# Reshaping a helical minibinder against a DUF1508 protein

The starting design is a 92-residue minibinder that lays its helices across the strands and loops of a DUF1508 domain-containing protein from Neisseriaceae.

Target sequence: MSGKFEISASSNGKFLFNLKARNGQVILTSQLFDSLHHAVEAAQALQQDNKLADRIHRKVSTAGEPYFSIHGDGDKVIARSQMYSSNTAMEKGIDSVLEHAPQALLVDTTAE

Starting binder: DREEKIAILKRLKRMLREAEVDQDLRNRLIMAYNAAMFAVDNEDNEEEEKQYKEEYEYFESDVEDLLESIEDEEIKKLVKKFLKLSKKVLKR

Helix 1 reaches the target's Thr62 and Glu65. Helix 2 runs from Asn27, beside the target's Gly24–Val26 loop, to Phe38 and Asp41, against target Met83 and Thr62. Helix 3 sets Tyr58 and Phe59 on the strands around target Leu16.

All structures and outcomes here come from computation, not from experiment. Each variant is built on and compared with the template, the best design so far, and swaps always refer to binder residues.

## N27V/N34T

Could N27V/N34T cost the binder some of its grip on the target?

Result: Yes, the predicted grip loosens.

Asn27 hydrogen-bonds to the backbone of target Gly24 and Val26. Valine still touches Val26, but its side chain cannot make those bonds. Thr34 only grazes target Gln82, where Asn34 rested. Either loss could matter, and the starting design remains the template.

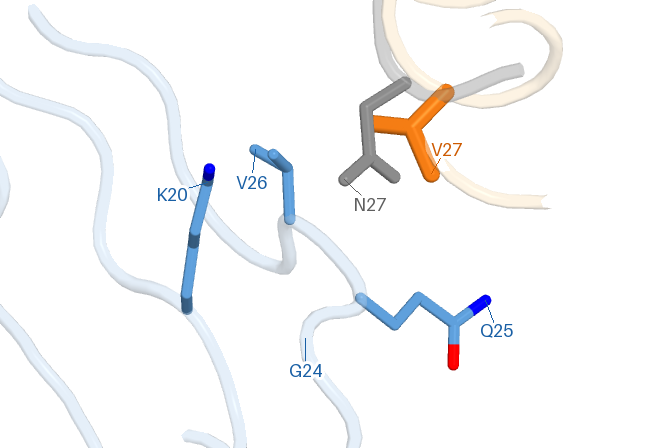
N27V beside target Gly24 and Val26, with the old side chain gray, the new one orange and target residues blue. The close-ups each come from a single predicted structure, whose polar contacts are dashed; the text follows the consensus of the predictions, so the two can differ.

## M31Q/Y33H

Is this binder improved by M31Q/Y33H?

Result: It appears so in the model, and this becomes the template.

On helix 2, Met31 simply leans on target Thr29, whereas glutamine's amide hydrogen-bonds to target Asn18 and Thr29 and lies against Val26. His33 gives up tyrosine's contacts with target Glu65 and Met83. The new bonds may outweigh that loss, though the swaps are not tested separately.

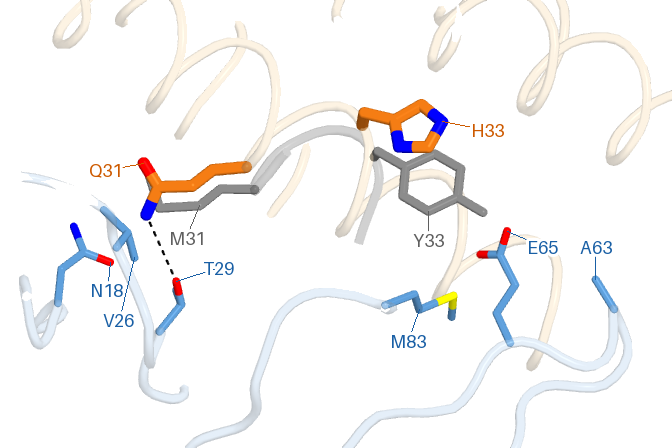
M31Q/Y33H with target Asn18, Thr29, Glu65 and Met83.

## Q23F/E54K

Does Q23F/E54K undermine what the template already does well?

Result: No, it is predicted to keep pace, and the template stays.

Phe23 settles against target Gly24, which glutamine only brushed. Reversing the charge at position 54 removes a salt bridge to target Lys14 and most contact with Leu32. The effects may cancel, or both may be small.

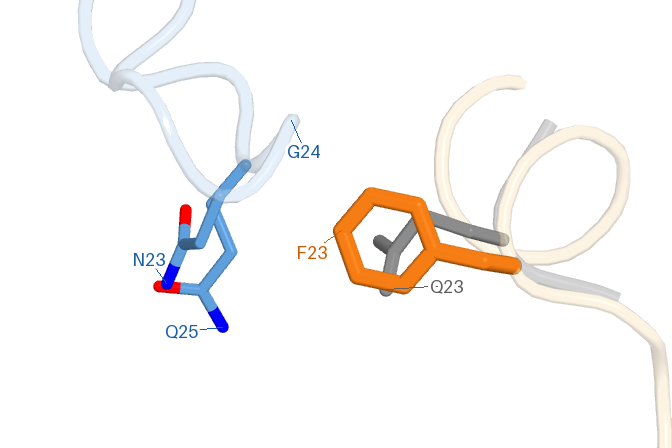
Q23F near target Asn23, Gly24 and Gln25.

## F38D/D41V

Would one expect F38D/D41V to bind less well than the template?

Result: Yes, far weaker binding is expected.

In the template, Phe38 nestles among target Tyr67, Arg80 and Met83, while Asp41 hydrogen-bonds to target Thr62. The variant cannot be placed reliably, so its contacts are unknown. Losing both an aromatic ring and a hydrogen-bond acceptor plausibly unseats this end of helix 2.

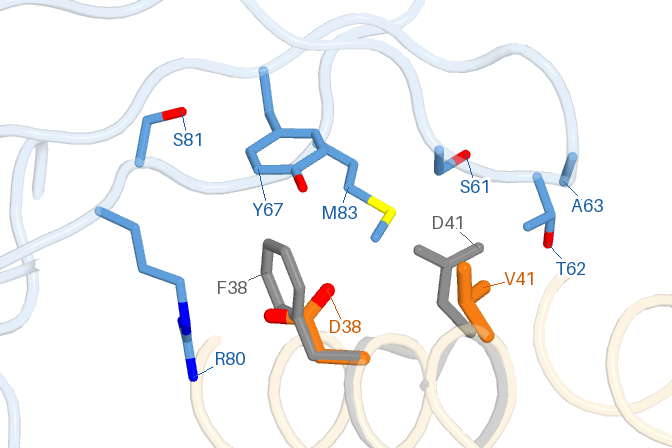
F38D/D41V laid onto the template's pose, near target Thr62, Tyr67, Arg80 and Met83.

## D41E/Y58L

Does D41E/Y58L render the binder less effective?

Result: Yes, it is computed to be less effective.

Glu41 preserves aspartate's contacts with target Ser61 and Thr62. On helix 3, Leu58 loses tyrosine's hydrogen bonds to target Ser8 and Ala9 and no longer reaches Leu32. The smaller side chain at 58 is the likelier cause, although binder Gln31 also loses its bond to target Thr29.

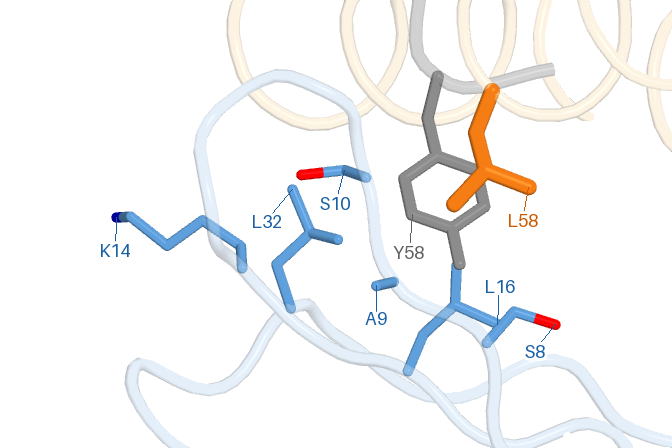
Y58L with target Ser8, Ala9, Leu16 and Leu32.

## F38W/D41S/Y58F

Could F38W/D41S/Y58F cost the binder some of its hold?

Result: Yes, the modelled hold weakens.

Trp38 keeps phenylalanine's neighbours. Ser41 still hydrogen-bonds to target Thr62, but loses aspartate's bond to its backbone and the snug fit against Ser61 and Thr62. Phe58 covers the target's strands without tyrosine's hydrogen bonds. With three swaps together, none can take the blame alone.

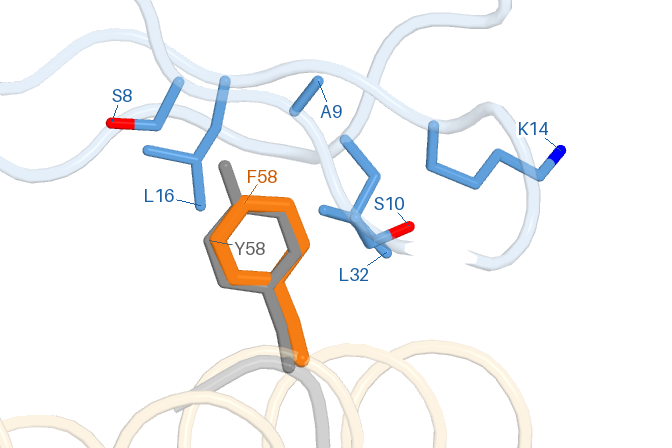
Y58F with target Ser8, Lys14, Leu16 and Leu32.

## M37T/E55Q

Is the binder improved by M37T/E55Q?

Result: It appears not; predicted binding is about the same, so neither swap is kept.

Thr37 touches target Met83 as methionine did. Gln55 exchanges a salt bridge with target Arg80 for hydrogen bonds to Arg80 and the Ser30 backbone, perhaps an even trade.

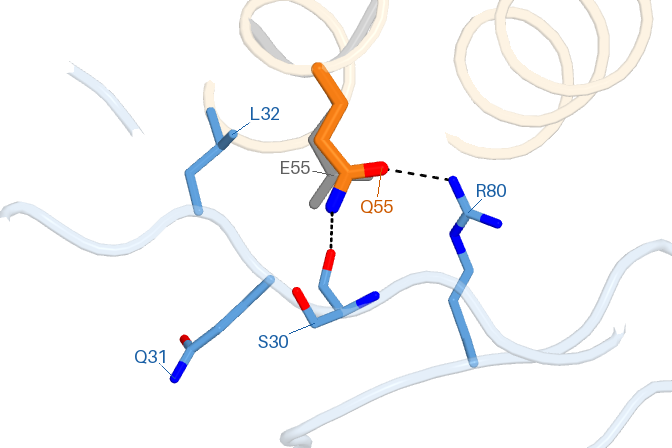
E55Q among target Ser30, Leu32 and Arg80.

## Q23L/E54Y

Does Q23L/E54Y undermine the template's binding?

Result: Yes, the prediction is that it does.

Leu23 gains contact with target Gly24. Tyr54, lacking glutamate's charge, leaves target Lys14 and Leu32 for Asn12. Nearby, binder Tyr58 loses target Leu32 and its bond to the Ser8 backbone, suggesting that the bulky newcomer disturbs helix 3.

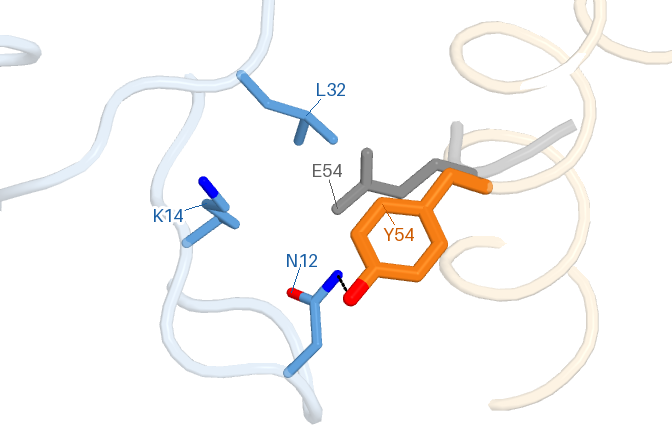
E54Y with target Asn12, Lys14 and Leu32.

## Q31Y/Y58L

Would one anticipate weaker binding from Q31Y/Y58L?

Result: Yes, weaker binding is predicted.

Tyr31 lies against target Asn18 and Val26 but makes none of glutamine's hydrogen bonds. Leu58 holds only target Ser10 and Leu16. Both leucine variants fare worse, hinting that this broad patch prefers a flat ring, though each carries another swap.

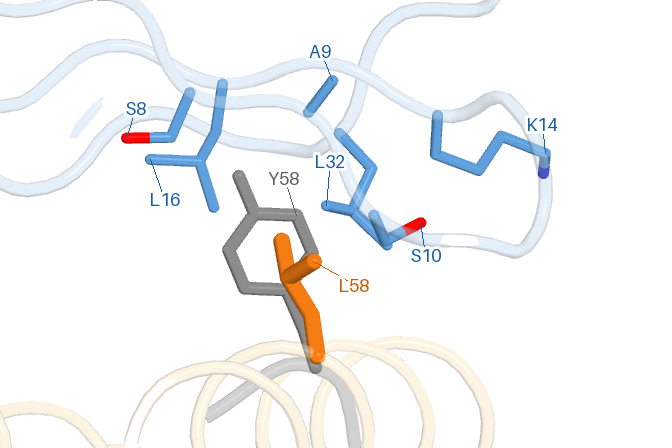
Y58L beside target Ser10, Leu16 and Leu32.

## Q31M/Y58F

Does Q31M/Y58F make the binder less effective?

Result: No, it is predicted to be more effective, and becomes the template.

Met31 touches target Asn18 and Val26, while Phe58 spreads across target Ser8, Ala9, Ser10, Phe15, Leu16 and Leu32. Both swaps surrender hydrogen bonds, so tyrosine's hydroxyl appears dispensable when the ring remains. The earlier setback with Y58F may therefore stem from its companion swaps.

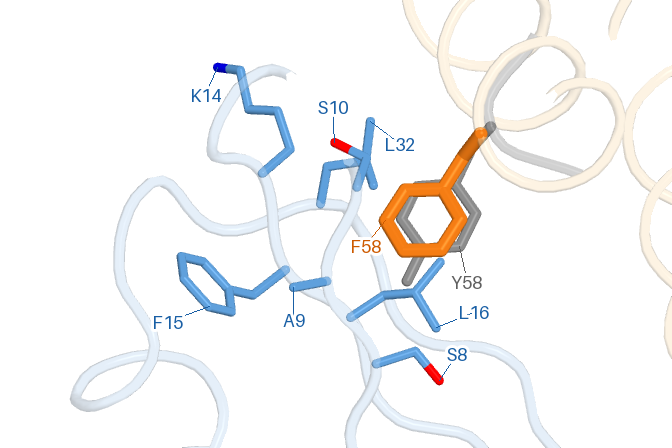
Y58F against target Ser8, Phe15, Leu16 and Leu32.

## K13H/Q23M/I30N

Could K13H/Q23M/I30N cost the binder some grip?

Result: No, the computed grip tightens, and all three swaps join the template.

Lys13 only skims target Gln82, and His13 finds no lasting partner. Position 23 stays at the fringe of the target's Gly24 loop, and position 30 has no stable contact before or after. The contacts do not explain this gain.

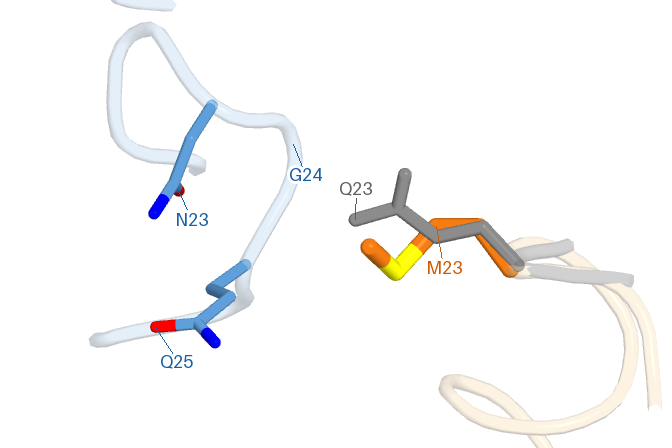
Q23M near target Asn23, Gly24 and Gln25.

## R2N/K10Y/M37K

Is this binder improved by R2N/K10Y/M37K?

Result: It appears not; predicted binding worsens.

Helix 1 loses Arg2's hydrogen bond to target Thr62 and Lys10's salt bridge to target Glu65. Lys37 takes over that bridge from helix 2 and still touches target Met83, but apparently cannot make up for the released helix 1 contacts.

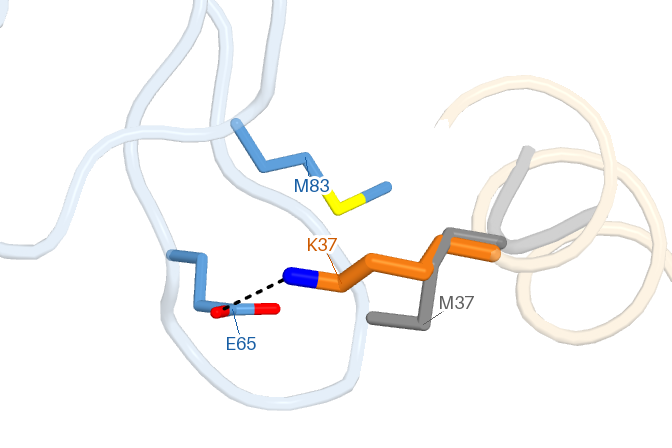
M37K with target Glu65 and Met83.

## N34A/M37T

Does N34A/M37T undermine what the template does well?

Result: No, it is modelled to build on it, and becomes the template.

Ala34 largely withdraws from target Gln82, while Thr37 retains target Met83. Helix 1's contacts shift: His13 now hydrogen-bonds to target Glu65 as Lys10 loses that partner, and Ile6 meets target Thr62. Smaller side chains may let the binder settle differently, although M37T brought no gain alongside E55Q.

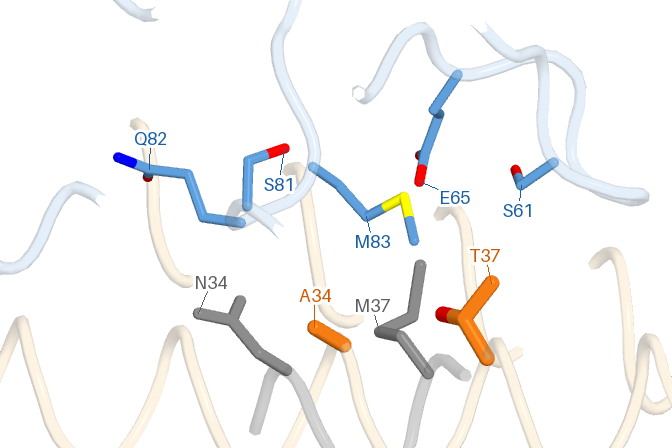
N34A/M37T facing target Ser81, Gln82 and Met83.

## R2N/N27Y

Would one expect R2N/N27Y to bind less well than the template?

Result: Yes, much weaker binding is expected.

Tyr27 finds a hydrogen bond to target Asn18 but abandons asparagine's bonds to the Gly24 and Val26 backbone. Asn2 loses target Thr62, and binder Met31, Phe58 and Phe59 each shed some contact. The large ring may disturb the fit well beyond its loop.

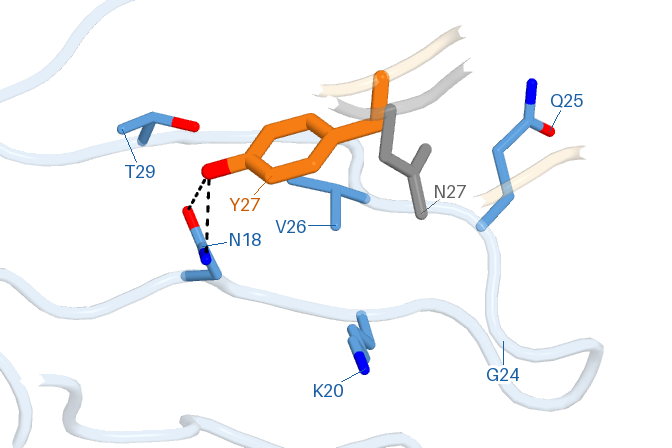
N27Y with target Asn18, Gly24 and Val26.

## M31Q/Y52D

Does M31Q/Y52D render the binder less effective?

Result: No, it is computed to be more effective, and both swaps are kept.

Gln31 restores the hydrogen bonds to target Asn18 and Thr29. On helix 3, Asp52 forms a salt bridge with target Arg80, where tyrosine merely rested. Both suit their polar partners, but since an earlier gain came with Q31M, glutamine is not clearly superior by itself.

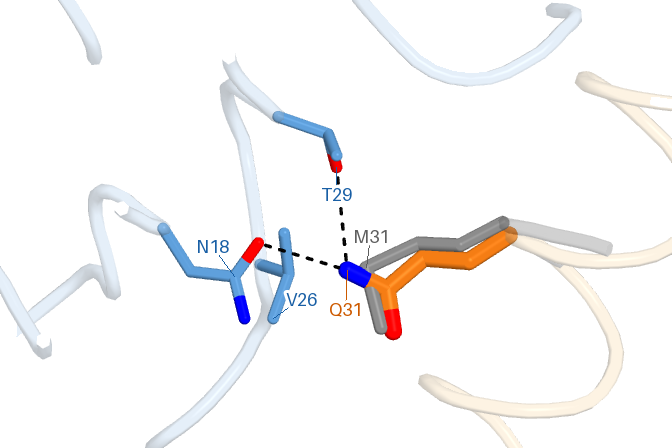
M31Q among target Asn18, Val26 and Thr29.

## R26Q/D52E/E55Y

Could R26Q/D52E/E55Y loosen the binder's grip?

Result: Yes, a looser grip is predicted.

Binder position 26 has no lasting partner either way, and Glu52 keeps the bridge to target Arg80. Tyr55 gains broad contact, including target Leu16, Thr29 and Leu32, but forfeits glutamate's bridge to Arg80. Because the uncharged Gln55 was tolerated earlier, bulk or the accompanying swaps may matter more than charge alone.

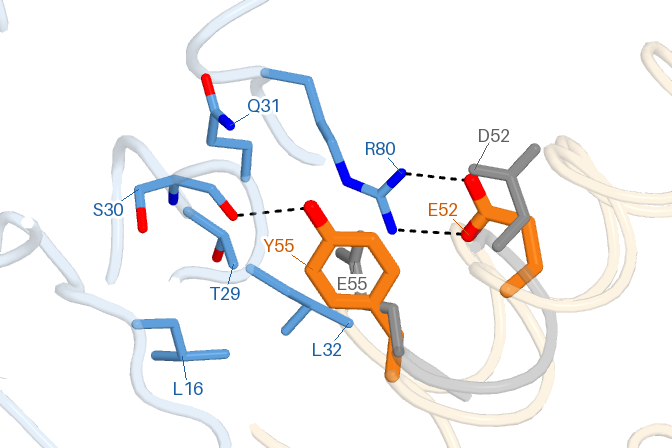
D52E/E55Y with target Leu16, Thr29, Leu32 and Arg80.

## N27Y/T37N

Is the binder improved by N27Y/T37N?

Result: It appears not; modelled binding is far worse.

Asn37 keeps threonine's contact with target Met83. Tyr27 again trades the backbone bonds at target Gly24 and Val26 for Asn18, and binder Arg2 and Ile6 lose target Thr62. Two steep declines sharing N27Y point to that swap, though neither isolates it.

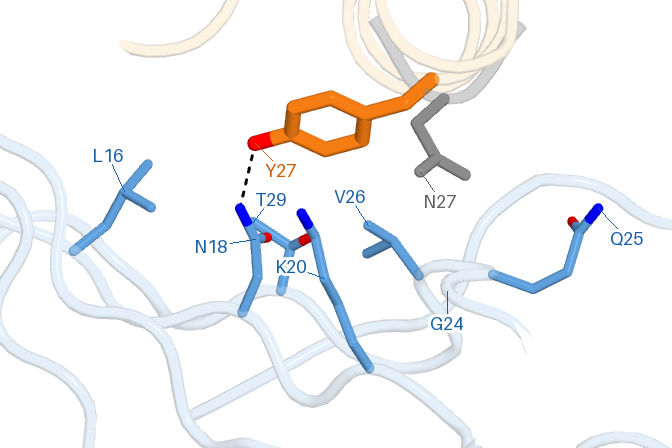
N27Y beside target Asn18, Gly24, Gln25 and Val26.

## What this target wants

The best design is the template reached with M31Q/Y52D. It differs from the start by K13H/Q23M/I30N/M31Q/Y33H/N34A/M37T/Y52D/Y58F and is predicted to bind far better, with a confidently modelled interface.

Final binder: DREEKIAILKRLHRMLREAEVDMDLRNRLNQAHAAATFAVDNEDNEEEEKQDKEEYEFFESDVEDLLESIEDEEIKKLVKKFLKLSKKVLKR

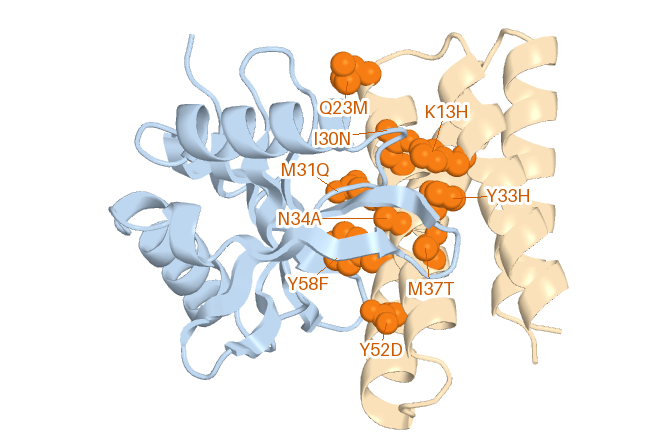
The final complex, with the target pale blue, the binder pale orange and side chains that differ from the start as orange spheres.

The predictions favor a helix 2 secured at both ends. One end takes a small amide, Asn27, to bond with the backbone of target Gly24 and Val26. The other takes a ring, Phe38, against target Tyr67, Arg80 and Met83, and a carboxylate, Asp41, at target Thr62. Between them, glutamine or methionine serves at 31, and small residues fit at 34 and 37.

On helix 3, they favor phenylalanine at 58 over target Leu16 and Leu32, with acidic or polar residues at 52 and 55 facing target Arg80. Helix 1 appears to lend support through Arg2 at target Thr62 and His13 at target Glu65.

The swaps to avoid, judging from variants that each combine changes, are tyrosine or valine at 27, aspartate at 38 with valine at 41, leucine at 58, tyrosine at 54 or 55, and those that strip helix 1 of its contacts.